This site posed the problem of covering exposed nonpolar side chains while also satisfying the backbone carbonyls and amides of the loops among them. Burying the first is generally favorable, but burying the second without hydrogen-bond partners has a cost. The target was a peptidase S26 domain-containing protein from Heterotrichida, possibly just one domain of it, and the binder was an 82-residue helical minibinder. All structures and binding outcomes here were computed, not measured.

Target sequence: MKYTIINLSAFKTTLFVLNFLAIYRALQIYFYDFRTAIGPSMIPTIRQAGDLLLIDKFTPHIWGYKINDIVLAKSPMKLNNLLCKRIIGVAGDVVINEDIEYLIPEGHVWIEGDNKSQSFDSRNFGPIPLPLLDGRIIMKLWNWPEVFI

Starting binder: DDKLSDEDDEKLRKAYLEFLKGQYRYYKKSKKDYKNAKGKKEKKKAKKNYKHHKRRYKFFKKQMKKNFPNGSDFDIDKELAD

Computed backbone of the complex, before any changes:
Amino acid sequence: MKYTIINLSAFKTTLFVLNFLAIYRALQIYFYDFRTAIGPSMIPTIRQAGDLLLIDKFTPHIWGYKINDIVLAKSPMKLNNLLCKRIIGVAGDVVINEDIEYLIPEGHVWIEGDNKSQSFDSRNFGPIPLPLLDGRIIMKLWNWPEVFI
Amino acid sequence: DDKLSDEDDEKLRKAYLEFLKGQYRYYKKSKKDYKNAKGKKEKKKAKKNYKHHKRRYKFFKKQMKKNFPNGSDFDIDKELAD
């Protein structure tokens, strides 16, 4: 019985930490975005149409992008086109495409669609700089949610 | 729309300039490798690689000038030469 008494100071400290964590989590929600998938380049991972995607625009600024992240990228061919592709290589990696070696420069990534035959990606335009990336896809929300973390 | 997004246009232009710098690095390296290639087989391979990167660089340089005509008062070749 005596050993079940909750210390009021420890209880208040625990509530403060939980409130801080909850506020921190709430702020992270504001840096997410939703987009619909259009196009065949990520089949079968992301269907040609109808998938609703949750995009994390915040955590890449803190922890960066990694190989296998699925990202949104602005197209170097068209100013306002967004591409949805997978990171295949990062700075310092060497990628071979059609017998040509590409050493990926600092601040760049190499991106490719999962549907290789129907994807316009770094195989066509080379590595892209990180400022053209517009977040990473962390899950799809339709046709049974699938998390890509 | 156009005038209220001048900061976003400059940020996007800088991002495309970084893309073009990457293409320029490949072009410069491939040109150097072709110049320094020894032997008939290696020189032929280096020439093919040089032509590829030259074509790609010139294409994207033209696209950048088309997409950002108001920012074309600086010399891209001079900036990339450093």

The binder's first helix ran past target L79, P131 and P129 toward Y102, while its second lay against target I100, F125 and M77. Each candidate carried several substitutions and was compared with the template, the best design up to that point.

## Candidate 1: positions 25 and 52

The substitutions were R to K at position 25, which had grazed target P105, and H to Y at position 52, which had rested on target I100 and hydrogen-bonded to Y102. The candidate scored below the template. Y52 kept both interactions, K25 made none, and binder E18 lost its backbone hydrogen bond to target H108. The contacts offered no clear explanation.

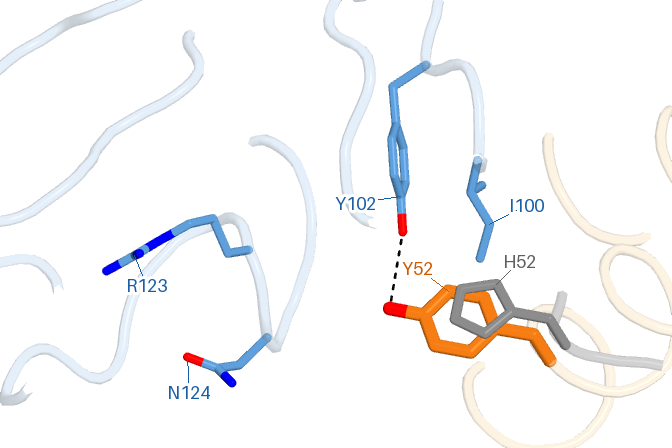
H to Y at position 52 near target I100 and Y102, with the old side chain gray, the new one orange and target residues blue. These views use one predicted model apiece and draw its polar contacts as dashes; the text follows the consensus of the predictions, so the two can differ.

## Candidate 2: positions 18 and 19

E to Y at position 18 replaced a residue touching target H108 and P129. F to K at position 19 replaced a ring seated among target P76, F125, I128 and P129. The pair was predicted to bind worse. Y18 spread onto target G107 and P131, while K19 hydrogen-bonded to the backbone of F125 and P127 but lost packing against F125 and I128. Putting a charge in this nonpolar hollow may have been costly.

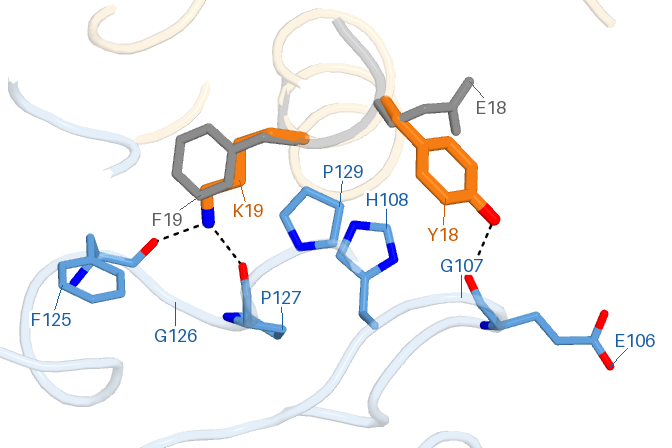
F to K at position 19 and E to Y at position 18, with target H108, F125, P127 and P129.

## Candidate 3: positions 18 and 23

E to M at position 18, beside target H108 and P129, came with Q to N at position 23, which had hydrogen-bonded to the backbone of target F125. This candidate came out ahead in the prediction and became the template. M18 kept the backbone bond to H108 and added contact with G107 and P131, and N23 preserved the bond to F125. Methionine plausibly suited the proline-rich surface better than a carboxylate, though neither substitution was tested alone.

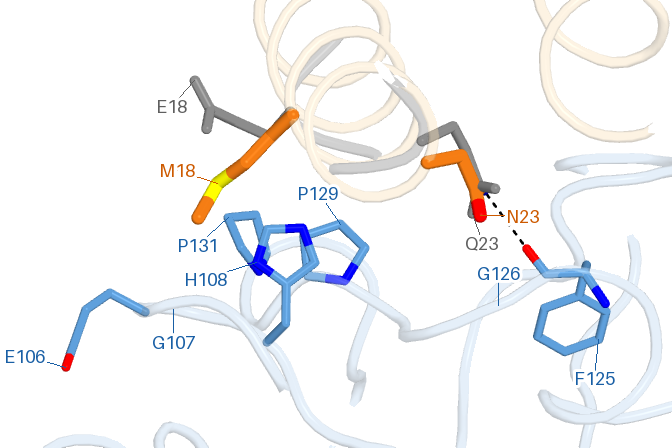
E to M at position 18 and Q to N at position 23, with target H108, F125, P129 and P131.

## Candidate 4: positions 12, 26, 59 and 67

The candidate combined L to I at position 12, Y to Q at position 26, F to N at position 59 and N to P at position 67. L12 had touched target K74 and L79, Y26 had covered Y102, L103 and P127, F59 had rested on M77, and N67 had brushed L79. It scored far below the template. Q26 reached only Y102, I12 skimmed L79, and N59 and P67 were out of contact. Losing aromatic surface on both helices was a likely cause, and proline may have strained the second helix.

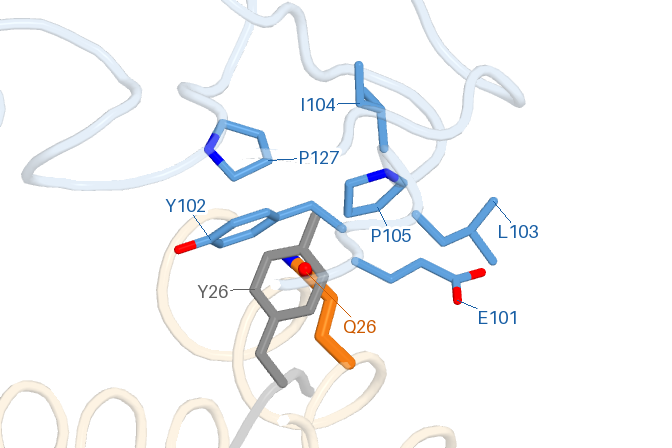
Y to Q at position 26, with target Y102, L103 and P127.

## Candidate 5: positions 19 and 59

Two rings gained hydroxyls: F to Y at position 19, in the hollow by target F125, and F to Y at position 59, against target M77. The prediction put this candidate behind. Y59 still lay on M77, but Y19 traded packing against F125 for a hydrogen bond to its backbone, and binder N23 lost its own bond there. The two polar groups may have competed for one partner.

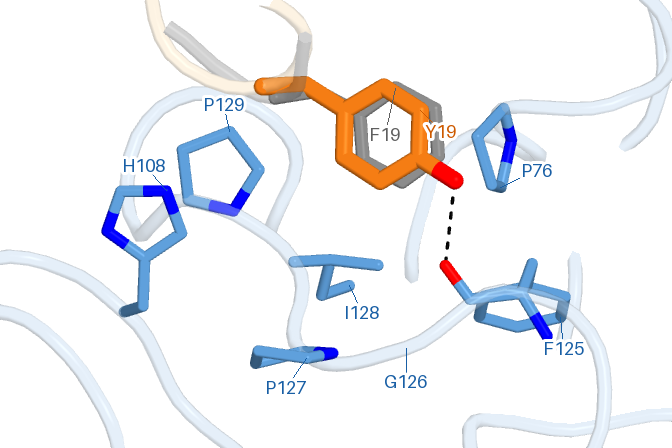
F to Y at position 19, with target P76, F125, I128 and P129.

## Candidate 6: positions 19, 25, 56 and 60

F to Q at position 19 and R to P at position 25 accompanied R to F at position 56 and F to W at position 60. F19 had filled the hollow and R25 had grazed target P105. R56 had hydrogen-bonded to target Y102 and the backbone of R123 and N124, and F60 had touched P76, M77 and F125. The candidate scored about level with the template, which was kept. Q19 shifted toward target H108, while W60 reached I128 and P129, former partners of F19. F56 spread across target Y102, W110 and R123 through G126. Tryptophan apparently filled the vacated space from the other helix.

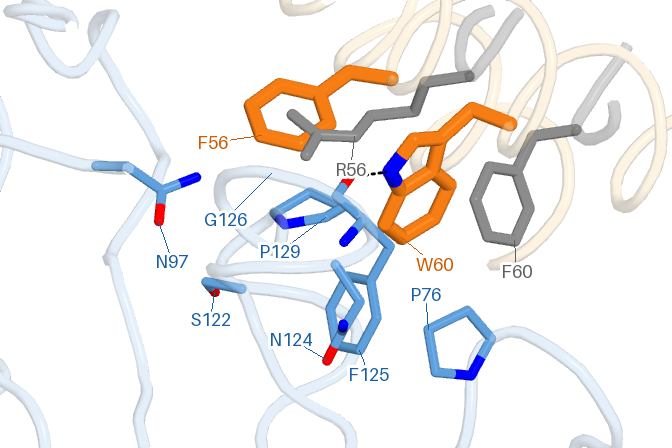
R to F at position 56 and F to W at position 60, with target P76, N124, F125 and P129.

## Candidate 7: positions 59 and 63

F to S at position 59 removed a ring from target M77, and Q to G at position 63 removed a side chain that had only brushed it. Together they were expected to hurt. Neither new residue reached the target, and binder F19 lost contact with target I128. Uncovering the methionine probably mattered, and glycine may have loosened the helix.

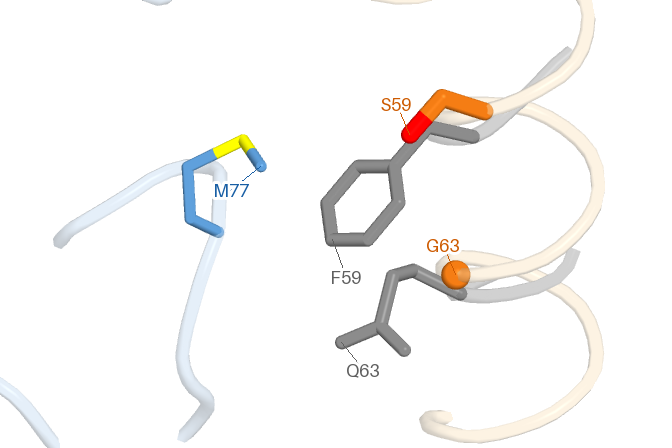
F to S at position 59 and Q to G at position 63, with target M77.

## Candidate 8: positions 45 and 56

K to I at position 45, marginally near target D99, was paired with R to K at position 56, which had bonded to target Y102, R123 and N124. Predicted binding was worse. I45 made no contact, and K56 only skimmed the target, without arginine's hydrogen bonds. Positive charge alone seemed insufficient, perhaps because lysine lacks the broad, flat guanidinium group.

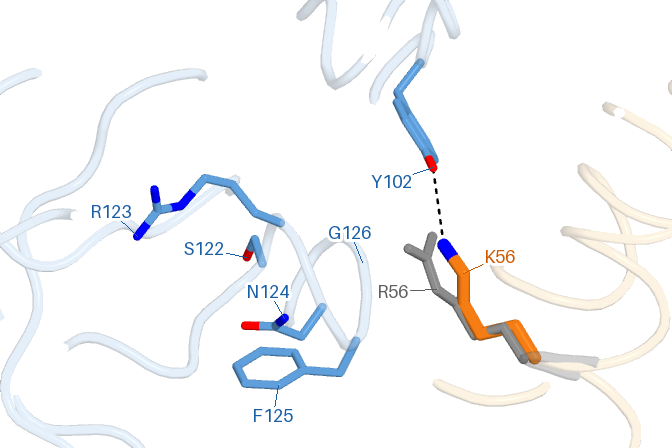
R to K at position 56, with target Y102, R123, N124 and F125.

## Candidate 9: positions 22, 26, 45 and 56

G to L at position 22 and Y to M at position 26 joined K to E at position 45 and R to Y at position 56. G22 had lightly touched target P105 and H108, Y26 had bonded to the L103 backbone, K45 had grazed D99, and R56 had engaged the loop around N124. The combination came out behind in the prediction. L22 gained packing against P105, H108 and P127, but M26 lost the L103 bond, and Y56 turned toward M77 and F120. Those lost hydrogen bonds may have outweighed the new packing.

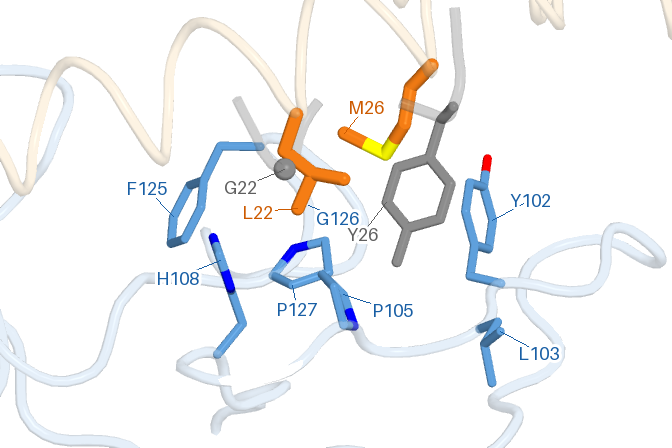
Y to M at position 26 and G to L at position 22, with target Y102, L103, P105, H108 and P127.

## Candidate 10: positions 15, 16, 18 and 49

This candidate had A to Y at position 15, Y to I at position 16, M to H at position 18 and N to Y at position 49. A15 had sat against target P131 and L132, Y16 against P76 and L79, M18 against H108 and P129, and N49 loosely by I100. It was predicted to bind far worse. No reliable binding arrangement emerged, so new contacts could not be read. Tyrosine may have been too bulky for alanine's place.

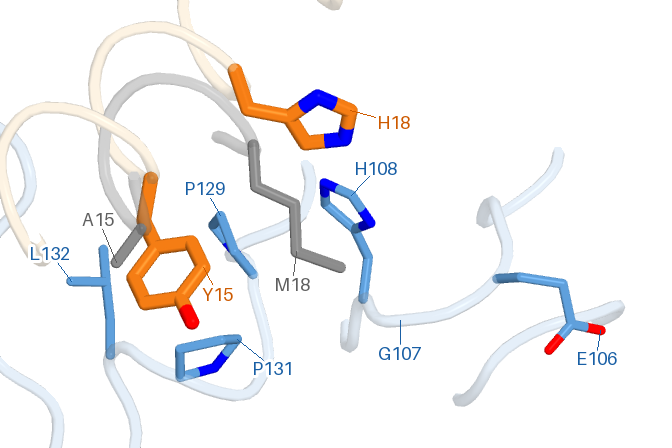
M to H at position 18 and A to Y at position 15, with target H108, P129, P131 and L132.

## Candidate 11: positions 1, 22, 52 and 67

The substitutions were D to S at position 1, G to P at position 22, H to N at position 52 and N to L at position 67. D1 had been clear of the target, G22 had brushed target P105 and H108, H52 had engaged I100 and Y102, and N67 had grazed L79. The candidate scored above the template and replaced it. P22 nestled against P105, H108 and P127, and L67 settled on L79. N52 lost contact, while binder H53 took up a hydrogen bond to target Y102. The added nonpolar packing plausibly helped, although leucine had made similar contacts at position 22 in a losing candidate.

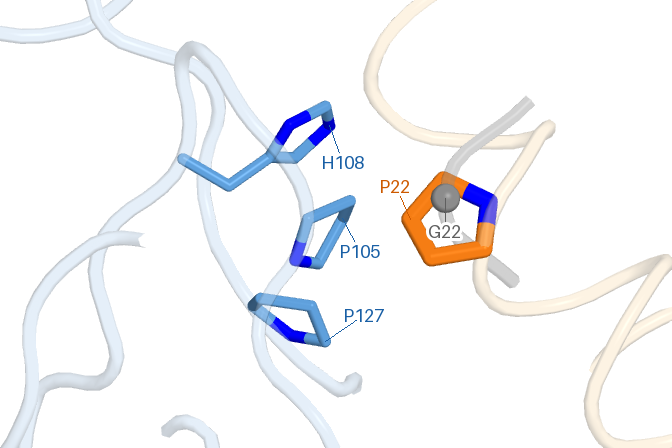
G to P at position 22, with target P105, H108 and P127.

## Candidate 12: positions 16, 23, 63 and 67

Y to R at position 16 and N to D at position 23 came with Q to N at position 63 and L to N at position 67. Y16 had covered target P76 and L79, N23 and Q63 had bonded to the backbone of F125 and M77 respectively, and L67 had touched L79. The set was expected to hurt greatly. R16 kept a bond to the P76 backbone but lost the packing, N67 left L79 for the M77 backbone, and D23 lost the F125 bond. Exposing L79 was probably costly, and ionized aspartate cannot donate a hydrogen bond to a carbonyl.

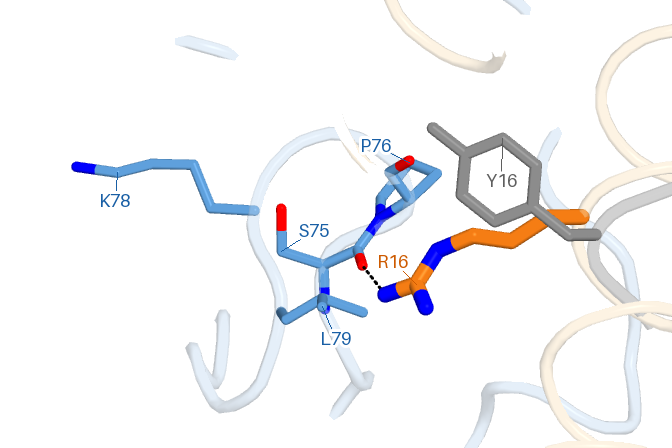
Y to R at position 16, with target S75, P76 and L79.

## Candidate 13: positions 4 and 45

L to F at position 4, away from the interface, accompanied K to R at position 45, at the fringe near target D99. Predicted binding was essentially unchanged, and the template stayed. F4 remained out of contact, while R45 formed a salt bridge with D99. Such exposed ion pairs often gain little over their interactions with water.

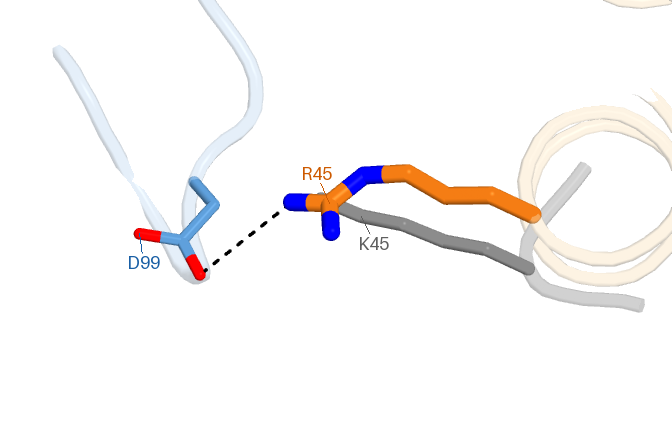
K to R at position 45, with target D99.

## Candidate 14: positions 45 and 79

K to R at position 45, near target D99, returned with E to A at position 79, a residue in the binder's third helix that touched no target residue. The candidate scored about the same and was not adopted. This time R45 made no lasting contact, suggesting that the salt bridge was both intermittent and dispensable.

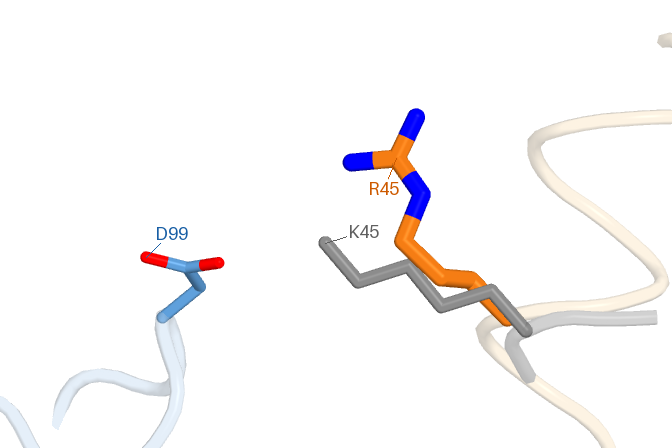
K to R at position 45, again with target D99.

## Candidate 15: positions 63 and 68

Q to K at position 63 replaced a hydrogen-bond partner of the target M77 backbone, and F to A at position 68 replaced a ring on target L79. The pair scored below the template. K63 only skimmed P76 and M77, and A68 fell short of the target. Either loss could have contributed, though uncovering L79 seemed the likelier cost.

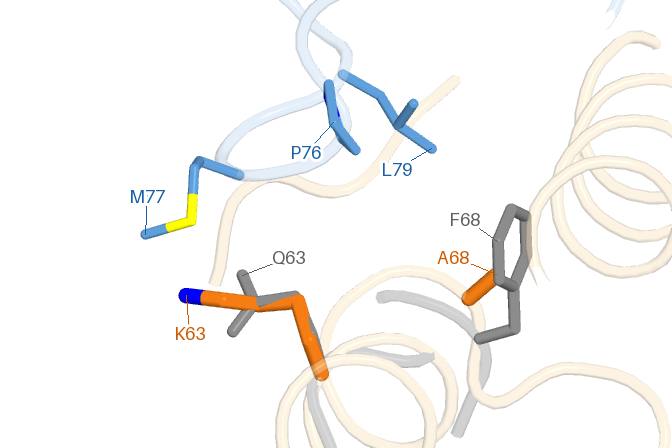
Q to K at position 63 and F to A at position 68, with target P76, M77 and L79.

## Candidate 16: positions 15, 19, 26 and 67

The candidate carried A to G at position 15, F to W at position 19, Y to M at position 26 and L to E at position 67. The old residues had touched target L132, the hollow by F125, Y102 and P127, and L79, respectively. It came out far behind in the prediction. The model could not place the binder with confidence. Tryptophan may have crowded the hollow, and glutamate would have suited L79 poorly, but no single cause could be identified.

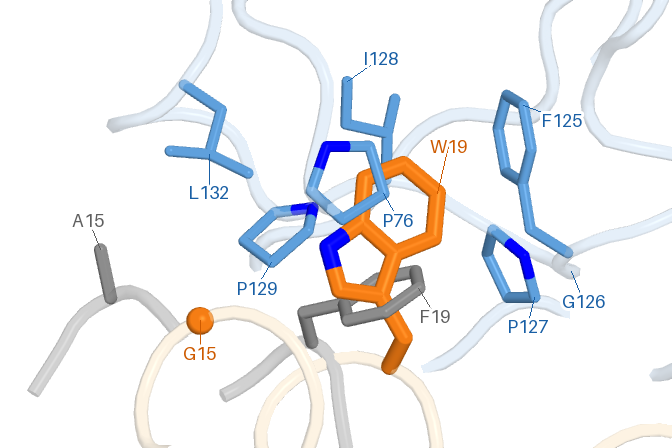
F to W at position 19 and A to G at position 15, with target P76, F125, I128, P129 and L132.

## Candidate 17: positions 18 and 60

M to I at position 18, on target P129 and P131, was combined with F to Y at position 60, on target P76, M77 and F125. The result was predicted to bind much worse. I18 no longer reached P131, and although Y60 kept the same neighbors, binder F19 lost target I128 and binder H53 lost its bond to target Y102. These modest shifts hardly explained so large a drop. Burial of an unpaired hydroxyl was one possibility.

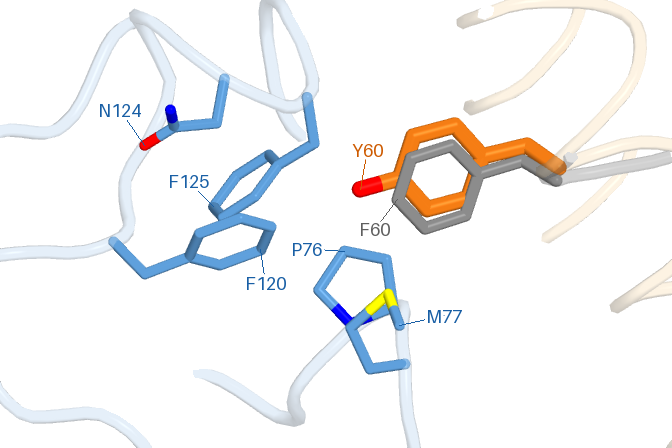
F to Y at position 60, with target P76, M77 and F125.

## Candidate 18: positions 55, 63, 65 and 67

R to K at position 55 and K to M at position 65 lay outside the interface. They came with Q to L at position 63, which had bonded to the target M77 backbone, and L to T at position 67, which had touched target L79. The candidate scored roughly even with the template, which was retained. L63 lay against M77, while T67 only grazed L79. Either both original contacts were dispensable, or the new packing offset their loss.

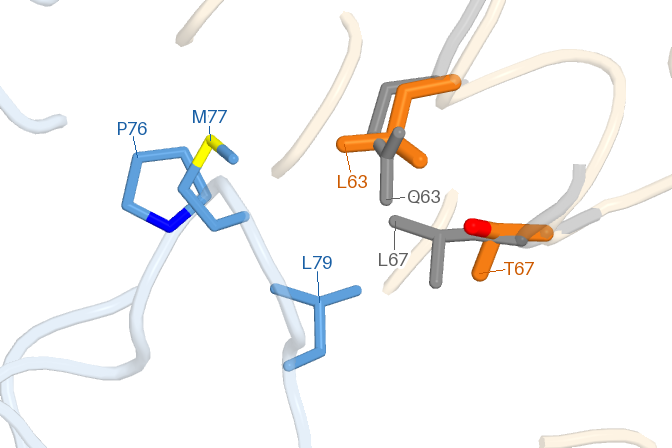
Q to L at position 63 and L to T at position 67, with target P76, M77 and L79.

## Candidate 19: positions 56, 59, 60 and 68

The substitutions were R to P at position 56, F to L at position 59, F to M at position 60 and F to V at position 68. R56 had bonded to the backbone of target R123 and N124, and the three rings had collectively covered P76, M77, L79 and F125. This candidate scored far below the template. P56 touched only N124, L59 and M60 kept their partners, and V68 lost L79. Smaller side chains probably buried less surface, and proline may have distorted the helix besides removing the hydrogen bonds.

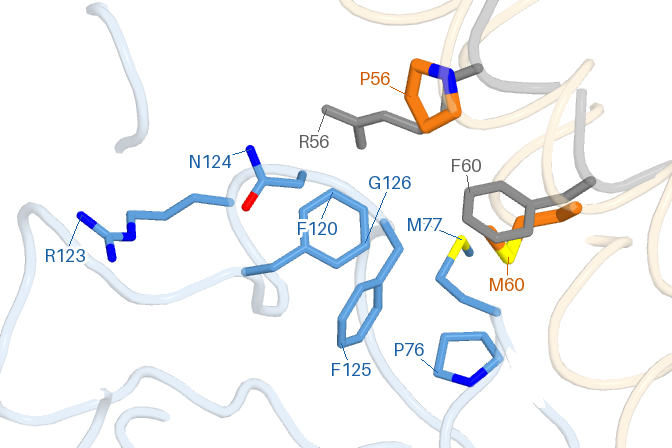
R to P at position 56 and F to M at position 60, with target P76, M77, R123, N124 and F125.

## The resulting design

Candidate 11 was the best overall. It had a confidently modelled interface and was predicted to bind far better than the starting design. It retained M18 and N23 from candidate 3 and added S1, P22, N52 and L67.

Final binder: SDKLSDEDDEKLRKAYLMFLKPNYRYYKKSKKDYKNAKGKKEKKKAKKNYKNHKRRYKFFKKQMKKLFPNGSDFDIDKELAD

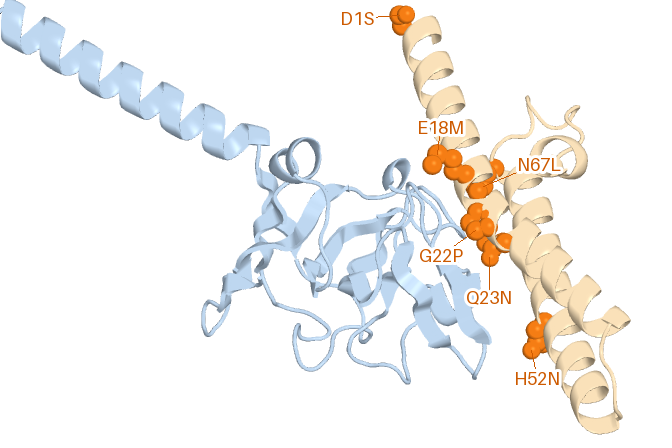
The final complex, with the target pale blue, the binder pale orange and side chains that differ from the start as orange spheres.

## What the target wanted

Because substitutions came in groups, the preferences at individual positions remained inferences. The predictions favored an aromatic core, with binder F19 and F60 against target P76 and F125, although Q19 was tolerated in a candidate that also carried W60. Around that core they favored binder Y16, F59 and F68 covering target P76, M77 and L79, and Y26 against target Y102 and P127. Along the first helix, they favored a small alanine at position 15, flexible methionine at 18 and compact proline at 22.

The favored polar contacts mostly addressed the target's backbone: binder Y16 to P76, N23 to F125, Y26 to L103, and R56 to R123 and N124. At position 56, only phenylalanine appeared in a candidate that matched arginine's. Binder positions 63 and 67 allowed some variation, and a salt bridge to target D99 brought no predicted gain.

The predictions argued against adding charge or hydroxyls to the aromatic core, shrinking the rings over target M77 and L79, and placing proline in the second helix.